# Fitting a nanobody to a CRISPR-associated protein

The site on this CRISPR-associated protein from Parabacteroides poses a mixed chemical problem. Its helices and loops place acidic, basic and hydrophobic side chains close together, so a binder has to cover greasy surface without stranding the charges beside it.

Target sequence: MFINLSNHPSTNWSEKQLADARQYGDIVEYPFPDIPATEGEGYVASLSMEYAHEIIERYDPSEDVVHIMGEMCFSFALVRLLRKSGFVCVASTSERIVKEDRPGHKEVFFNFIRFRQYGFL

Starting nanobody sequence: EVQLLESGGGEVQPGGSLRLSCAASGFTNPNMFMHWYRQAPGKQREWVSTIFEFDITLKAESVKGRFTISRDNAKNTLYLQMSSLRAEDTAVYYCARPIDQPQLYLVWGQGTLVTVKP

Folding the sequences together gives this model.
Amino acid sequence: MFINLSNHPSTNWSEKQLADARQYGDIVEYPFPDIPATEGEGYVASLSMEYAHEIIERYDPSEDVVHIMGEMCFSFALVRLLRKSGFVCVASTSERIVKEDRPGHKEVFFNFIRFRQYGFL
Amino acid sequence: EVQLLESGGGEVQPGGSLRLSCAASGFTNPNMFMHWYRQAPGKQREWVSTIFEFDITLKAESVKGRFTISRDNAKNTLYLQMSSLRAEDTAVYYCARPIDQPQLYLVWGQGTLVTVKP
């Protein structure tokens, strides 16, 4: 399984991103939680433990990869827990592309490049 | 060089108790996350319980209220206290933990067999 724990459903991914993800396994959507800006460290720690618990119970670290992108404090905590449970965790990388679609008008978009492992070093 | 060695398995009646041990050696960080898994014959490996830093624990729904993970860092030993055992708990029980840096893949023991008679 390739577990998409991000704010970006795979239905919105480019063909390259889909193809690259499918090299890891079948894509499973796992919605990224809302992390209210008003909440502190205890909330983030508790929620990351809940998500780690469910992922560890449902998936196999030897076969399944977790794609994590969203609020940074929650993502860092969850990545730490899952990696120490043997999961490979990845994020997407992208390039900022600026195209001038009309004179004086620039359009900015982000093009997926690859998956990159968290904490490889 | 790193090793995990499980012990304490055996035959037990339904409703009985067992305590499994896992001796760890060759690791440089004794406070890593440690896990119990089990595998019944012909089944996929199943997560049982995990102990984190500061002895915070998680356990699978199937063993909640019956199994307790613990460790003794001074002895570098992981435990699984099993109670109210059922026939479906029959399996080979493995301990696992991440190898030391730089990559955190799991190192596994050889397992210890628990048989709960029907």
């Amino acid at each position: 399984m390739f577990i998409n724990l991000s704010n970006h459903p795979s239905t919105n991914w480019s063909e390259k991103q889909l193809a690259d993800a499918r090299q890891y396994g079948d894509i499973v959507e796992y919605p990224f939680p809302d992390i209210p800006a008003t909440e502190g460290e205890g909330y983030v720690a508790s929620l990351s433990m809940e998500y780690a618990h469910e992922i560890i119970e449902r998936y196999d670290p030897s076969e399944d990869v977790v794609h994590i992108m969203g609020e940074m404090c929650f993502s860092f905590a969850l990545v730490r827990l899952l990696r120490k449970s043997g999961f490979v965790c990845v994020a997407s990388t992208s390039e900022r592309i600026v195209k001038e679609d009309r004179p004086g008008h620039k359009e900015v978009f982000f093009n997926f490049i690859r998956f990159r492992q968290y904490g490889f070093l | 060089e790193v090793q995990l060695l499980e012990s304490g398995g055996g035959e037990v009646q339904p409703g009985g108790s067992l305590r499994l041990s896992c001796a760890a050696s060759g690791f440089t960080n004794p406070n890593m996350f440690m896990h119990w898994y089990r595998q019944a014959p012909g089944k996929q490996r199943e997560w049982v319980s995990t102990i984190f830093e500061f002895d915070i624990t998680l356990k699978a729904e199937s063993v909640k209220g019956r199994f307790t993970i613990s460790r003794d860092n001074a002895k570098n030993t992981l435990y699984l206290q099993m109670s109210s055992l059922r026939a479906e708990d029959t399996a080979v029980y493995y301990c696992a933990r991440p190898i030391d840096q730089p990559q955190l893949y799991l190192v596994w023991g050889q397992g210890t067999l628990v048989t709960v008679k029907p």

Every structure and change in binding here is computed, not measured. Numbering is sequential along each chain and follows no antibody scheme. Each candidate makes one or two swaps in the baseline, the best nanobody so far.

## CDR3 and CDR2 against the basic helix

Summary for leucine 106 to tyrosine: a large predicted setback. In CDR3, Leu106 rests against the target's Ser85 and Gly86, where a helix gives way to a loop. The tyrosine candidate cannot be placed reliably, perhaps because its ring is too bulky for this corner.

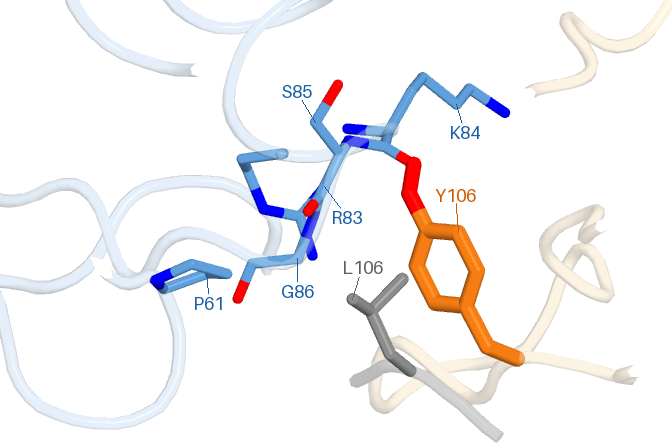
Leucine 106 to tyrosine near target Ser85 and Gly86, with the old side chain gray, the new one orange and target residues blue. Each close-up shows one of several predicted models, with close polar atoms joined by dashes; some don't hold up in repeat predictions, and the text doesn't count them.

The predicted effect of phenylalanine 52 to tyrosine with glutamate 53 to tryptophan is a steep reduction in binding. In CDR2, Phe52 covers the target's Met49 and Leu81, while Glu53 forms salt bridges with target Arg80 and Lys84. No convincing complex emerges. Losing the charge is a plausible cause, but the swaps cannot be judged separately.

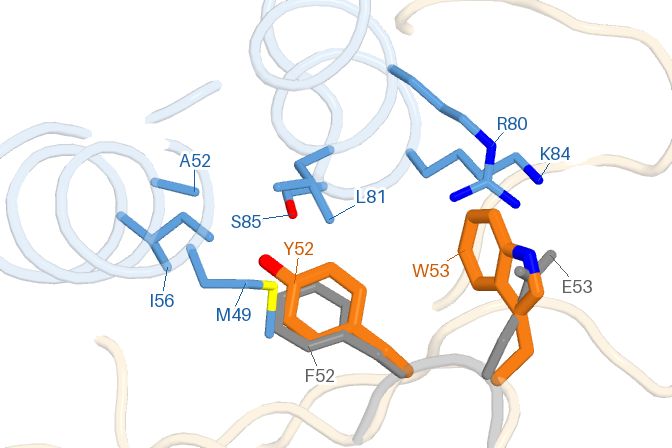
Phenylalanine 52 to tyrosine and glutamate 53 to tryptophan, near target Met49, Arg80, Leu81 and Lys84.

With leucine 104 to glutamate and leucine 106 to tyrosine, predicted affinity drops sharply. These leucines lie along the target from Arg83 to Gly86, and their replacements leave the binding geometry uncertain. Tyr106 is already damaging alone, so this says little about the glutamate.

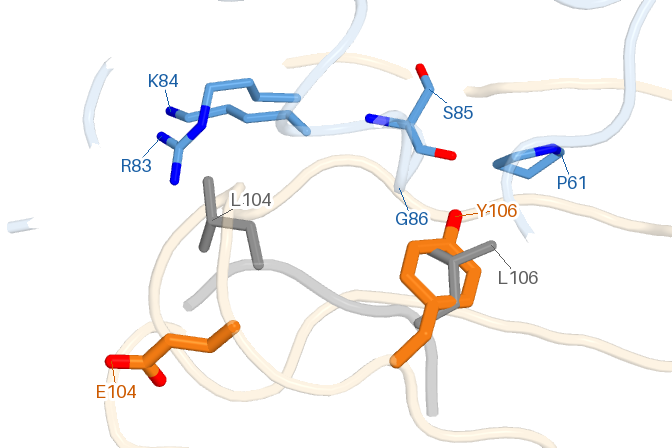
Leucine 104 to glutamate and leucine 106 to tyrosine, beside target Arg83 through Gly86.

If we change phenylalanine 52 to leucine, we see tighter modelled binding. Leu52 keeps the contact with target Met49 and gives up Leu81, while the nanobody's Met32 now meets target Lys84. A smaller hydrophobic side chain may let the neighboring loop settle closer. This candidate becomes the baseline.

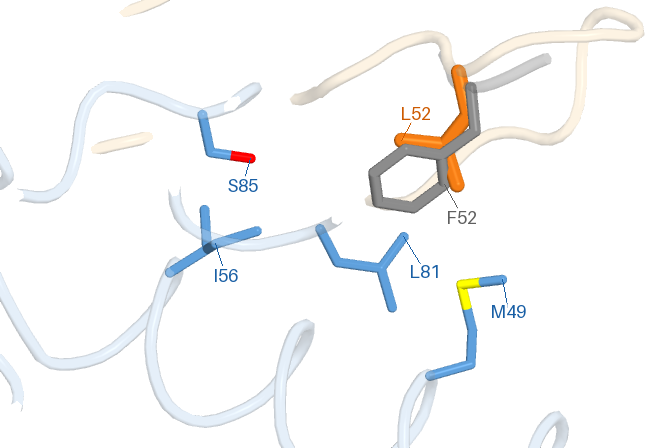
Phenylalanine 52 to leucine, near target Met49 and Leu81.

## The loops around the target's Lys84

In summary, phenylalanine 33 to tyrosine is a major computed setback. Phe33, in CDR1, sits against the target's Leu81 and Lys84. With just a hydroxyl added, no dependable arrangement appears, suggesting little room or no polar partner at the ring's tip.

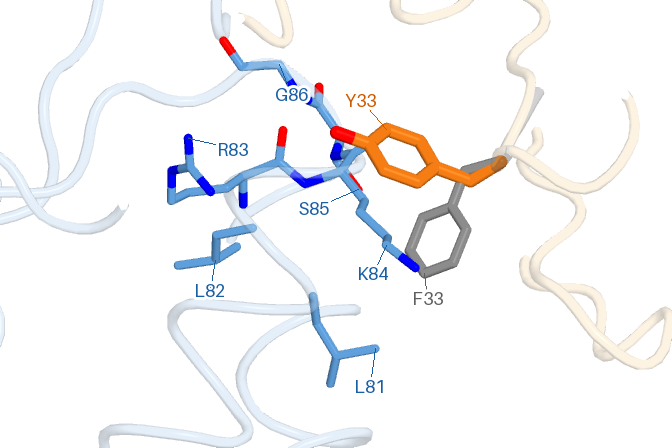
Phenylalanine 33 to tyrosine, near target Leu81, Lys84 and Ser85.

Judged against the baseline, glutamine 103 to glutamate with leucine 104 to valine greatly reduces predicted binding. Gln103 touches the target's Phe120, and Leu104 leans on its Arg83 and Lys84. The new model is too uncertain to show what replaces these contacts.

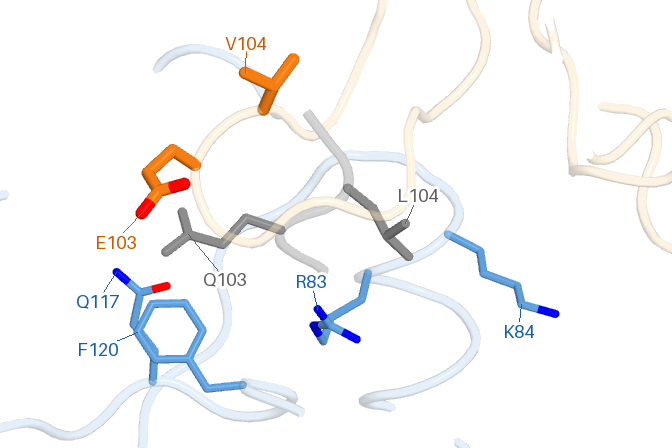
Glutamine 103 to glutamate and leucine 104 to valine, near target Arg83, Lys84 and Phe120.

For leucine 104 to valine alone, predicted affinity increases. Val104 contacts target Gly86 instead of Arg83 and Lys84, and the interface rearranges. The backbones of nanobody Asn31 and Phe33 gain hydrogen bonds to Lys84, and Phe33 also reaches target Ser85. This apparently outweighs the contacts that the nanobody's His35 and Pro98 lose with Lys84, and its Gln103 with Phe120. Val104 joins the baseline, and the comparison implicates Glu103 in the previous result.

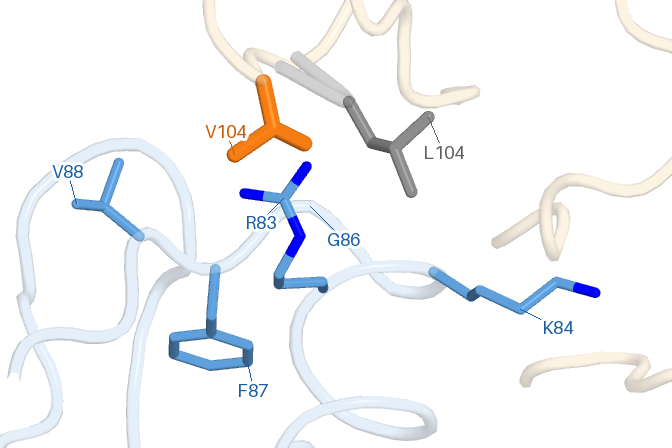
Leucine 104 to valine, near target Arg83, Lys84 and Gly86.

If we change phenylalanine 33 to tryptophan, we can expect much looser binding. Phe33 now fits against target Leu81, Lys84 and Ser85, with a backbone hydrogen bond to Lys84. Tryptophan yields no trustworthy fit, consistent with a space too tight for a larger ring.

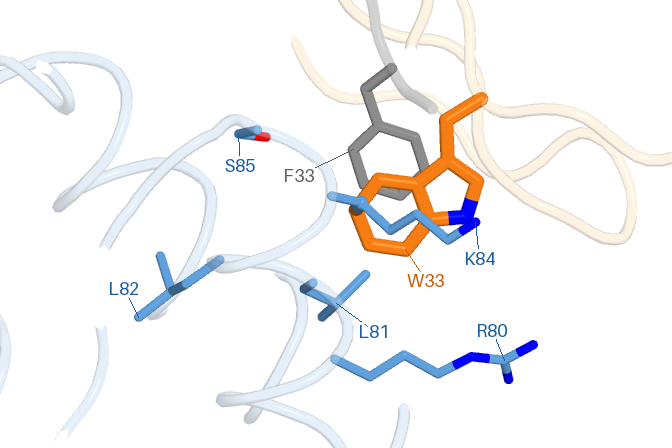
Phenylalanine 33 to tryptophan, near target Leu81, Lys84 and Ser85.

## The flanks of the interface

The verdict on lysine 59 to tyrosine is a large predicted setback. This CDR2 residue hydrogen-bonds through its backbone to the target's His53, and the candidate has no clear placement. Tyrosine offers the same backbone, so the contact does not explain the loss.

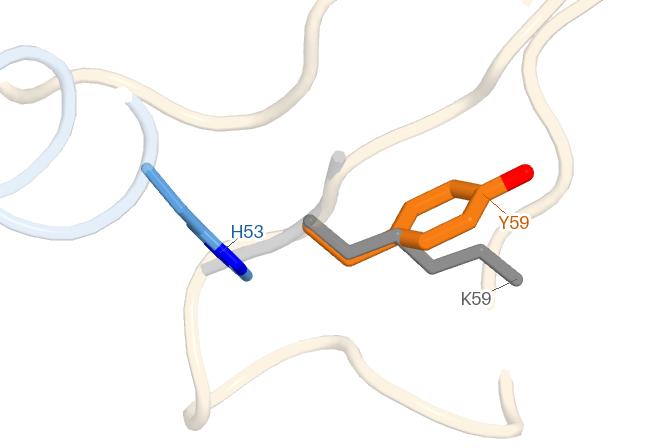
Lysine 59 to tyrosine, beside target His53.

The computed effect of proline 102 to tryptophan is a severe reduction in binding. Pro102 only grazes the target's Phe120 and Leu121. A large ring might seem suited to those neighbors, yet no credible complex results. Proline may be needed to shape CDR3.

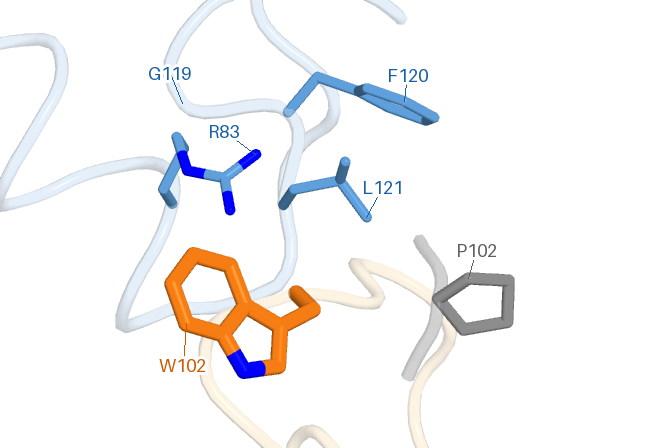
Proline 102 to tryptophan, near target Phe120 and Leu121.

With asparagine 29 to aspartate and glutamine 101 to glycine, modelled affinity rises. Position 29, in CDR1, makes no lasting target contact before or after. Nor does Gln101 in CDR3, but Gly101 forms a backbone hydrogen bond to target Arg83. Glycine's flexibility may permit this, although neither swap is tested alone. Both enter the baseline.

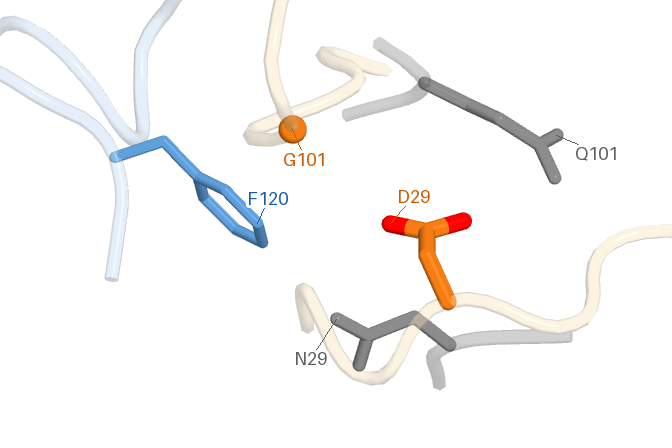
Asparagine 29 to aspartate and glutamine 101 to glycine, with target Phe120.

## Packing along the target's helices

If we change proline 98 to asparagine, we see far looser predicted binding. In the current baseline, this CDR3 proline lies against target Lys84 and Ser85, whereas asparagine keeps only Lys84. The nanobody's Phe33 and His35 also lose Ser85, and its Asp100 loses a salt bridge to target Arg83. Such scattered losses suggest that the rigid proline positions its neighbors.

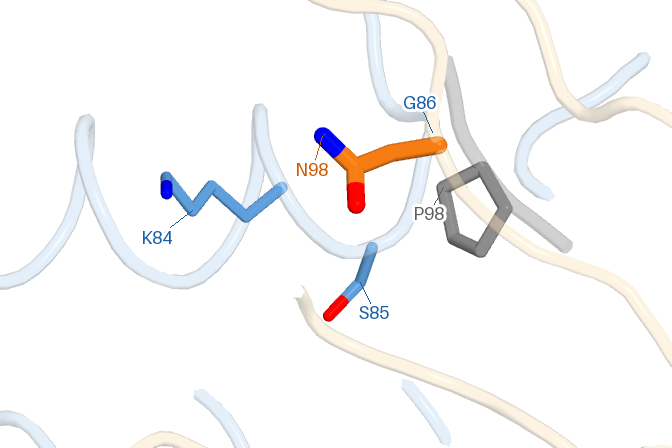
Proline 98 to asparagine, near target Lys84 and Ser85.

Summary for phenylalanine 33 to asparagine: a predicted setback. Asn33 still touches target Lys84 and Ser85, and it hydrogen-bonds to Ser85 and the backbones of Leu81 and Lys84. The nanobody's Ile56 also gains contact with target Met49. However, the ring's packing against Leu81 is gone. New hydrogen bonds may not repay that loss, since polar groups must shed water to form them.

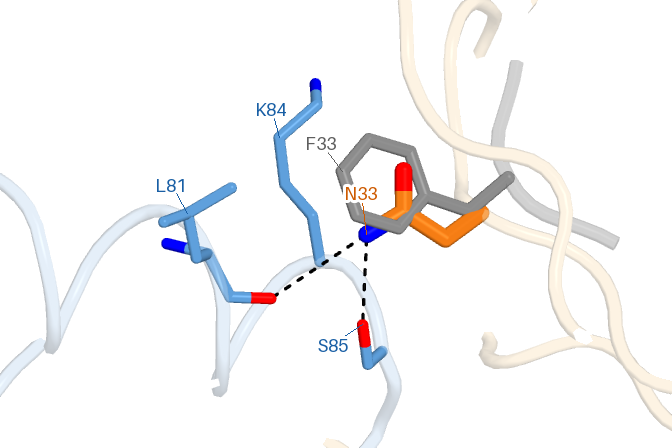
Phenylalanine 33 to asparagine, near target Leu81, Lys84 and Ser85.

The effect of leucine 58 to arginine is a large reduction in computed binding. Leu58, in CDR2, rests on the target's His53, while the arginine candidate finds no reliable position. A long, charged side chain probably suits this contact less than a compact, nonpolar one.

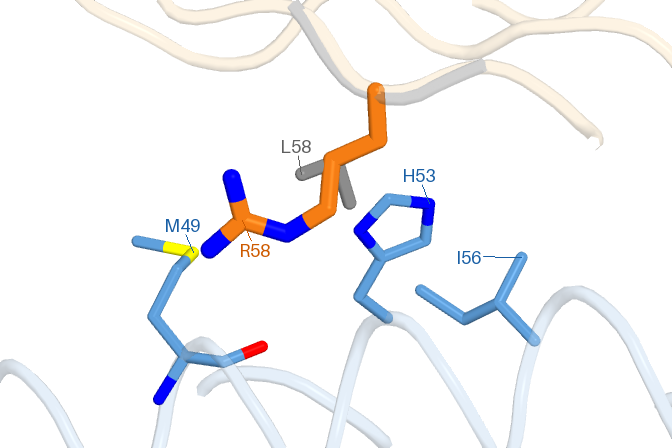
Leucine 58 to arginine, near target Met49, His53 and Ile56.

## Around the target's Arg80 and Arg83

With proline 98 to threonine and aspartate 100 to glycine, predicted affinity falls steeply. Thr98 touches target Lys84 and hydrogen-bonds to its backbone, but leaves Ser85. Gly100 gives up aspartate's salt bridge to Arg83 and its packing against Arg83 and Lys84. The nanobody's His35 also loses its bond to Ser85, and its Leu106 parts from target Pro61. Lost rigidity, lost charge or both could be responsible.

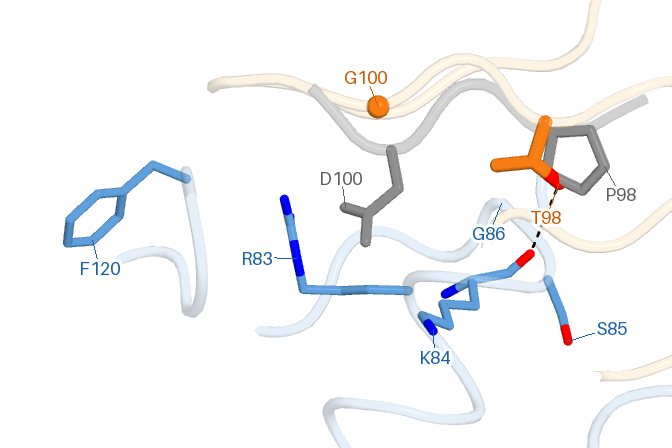
Proline 98 to threonine and aspartate 100 to glycine, near target Arg83, Lys84 and Ser85.

If we change glutamate 53 to aspartate and lysine 59 to threonine, we can expect much weaker binding. Thr59 preserves the backbone bond to target His53. Asp53 pairs with target Arg80 but no longer Lys84, and the nanobody's Asp100 loses its bridge to Arg83. Aspartate's shorter reach is a likely factor, though Thr59 may contribute.

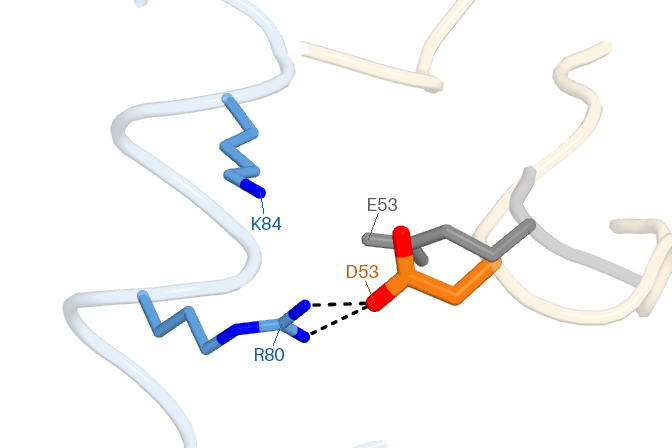
Glutamate 53 to aspartate, near target Arg80 and Lys84.

Valine 104 to glutamate amounts to a large predicted setback. Val104 nestles against target Gly86, and glutamate leaves the complex poorly defined despite the basic residues nearby. This position seems to call for nonpolar packing more than charge.

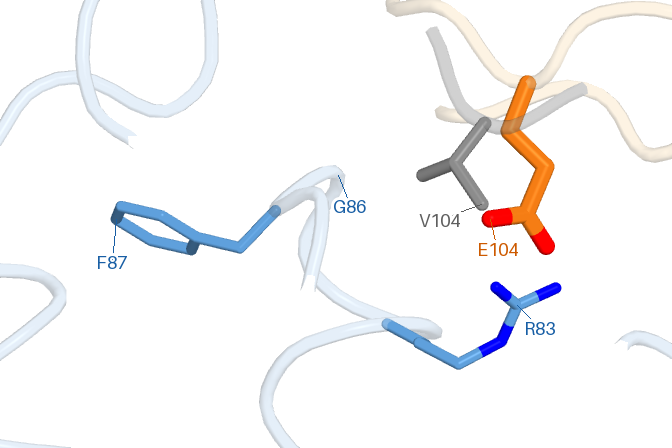
Valine 104 to glutamate, near target Arg83, Gly86 and Phe87.

## What this target wants from a binder

The best design carries asparagine 29 to aspartate, phenylalanine 52 to leucine, glutamine 101 to glycine and leucine 104 to valine. Its predicted binding is far better than the starting nanobody's, and its interface is modelled with moderate confidence.

Final sequence: EVQLLESGGGEVQPGGSLRLSCAASGFTDPNMFMHWYRQAPGKQREWVSTILEFDITLKAESVKGRFTISRDNAKNTLYLQMSSLRAEDTAVYYCARPIDGPQVYLVWGQGTLVTVKP

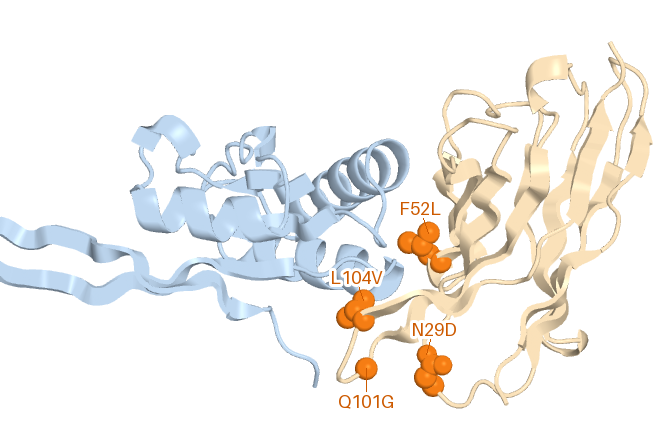
The final complex, with the target pale blue, the nanobody pale orange and the changed side chains as orange spheres.

The predictions favor nonpolar side chains of closely matched size: phenylalanine at 33 against target Leu81, Lys84 and Ser85, valine at 104 against Gly86, and leucines at 52, 58 and 106 against Met49, His53 and Pro61, respectively. They favor acids where these reach a partner, with Glu53 bridging target Arg80 and Lys84, and Asp100 meeting Arg83. In CDR3, they prefer prolines at 98 and 102, and glycine at 101, tested only alongside Asp29.

The framework supplies further contacts that no swap probes. Its Arg45 pairs with target Asp60, and its Trp47 covers target His53, Ile56 and Glu57.

The models argue against tyrosine or tryptophan at 33, tyrosine at 59 or 106, tryptophan at 102, arginine at 58 and glutamate at 103 or 104. On this surface, they favor preserving fit and existing salt bridges over adding bulk or charge at the contacts.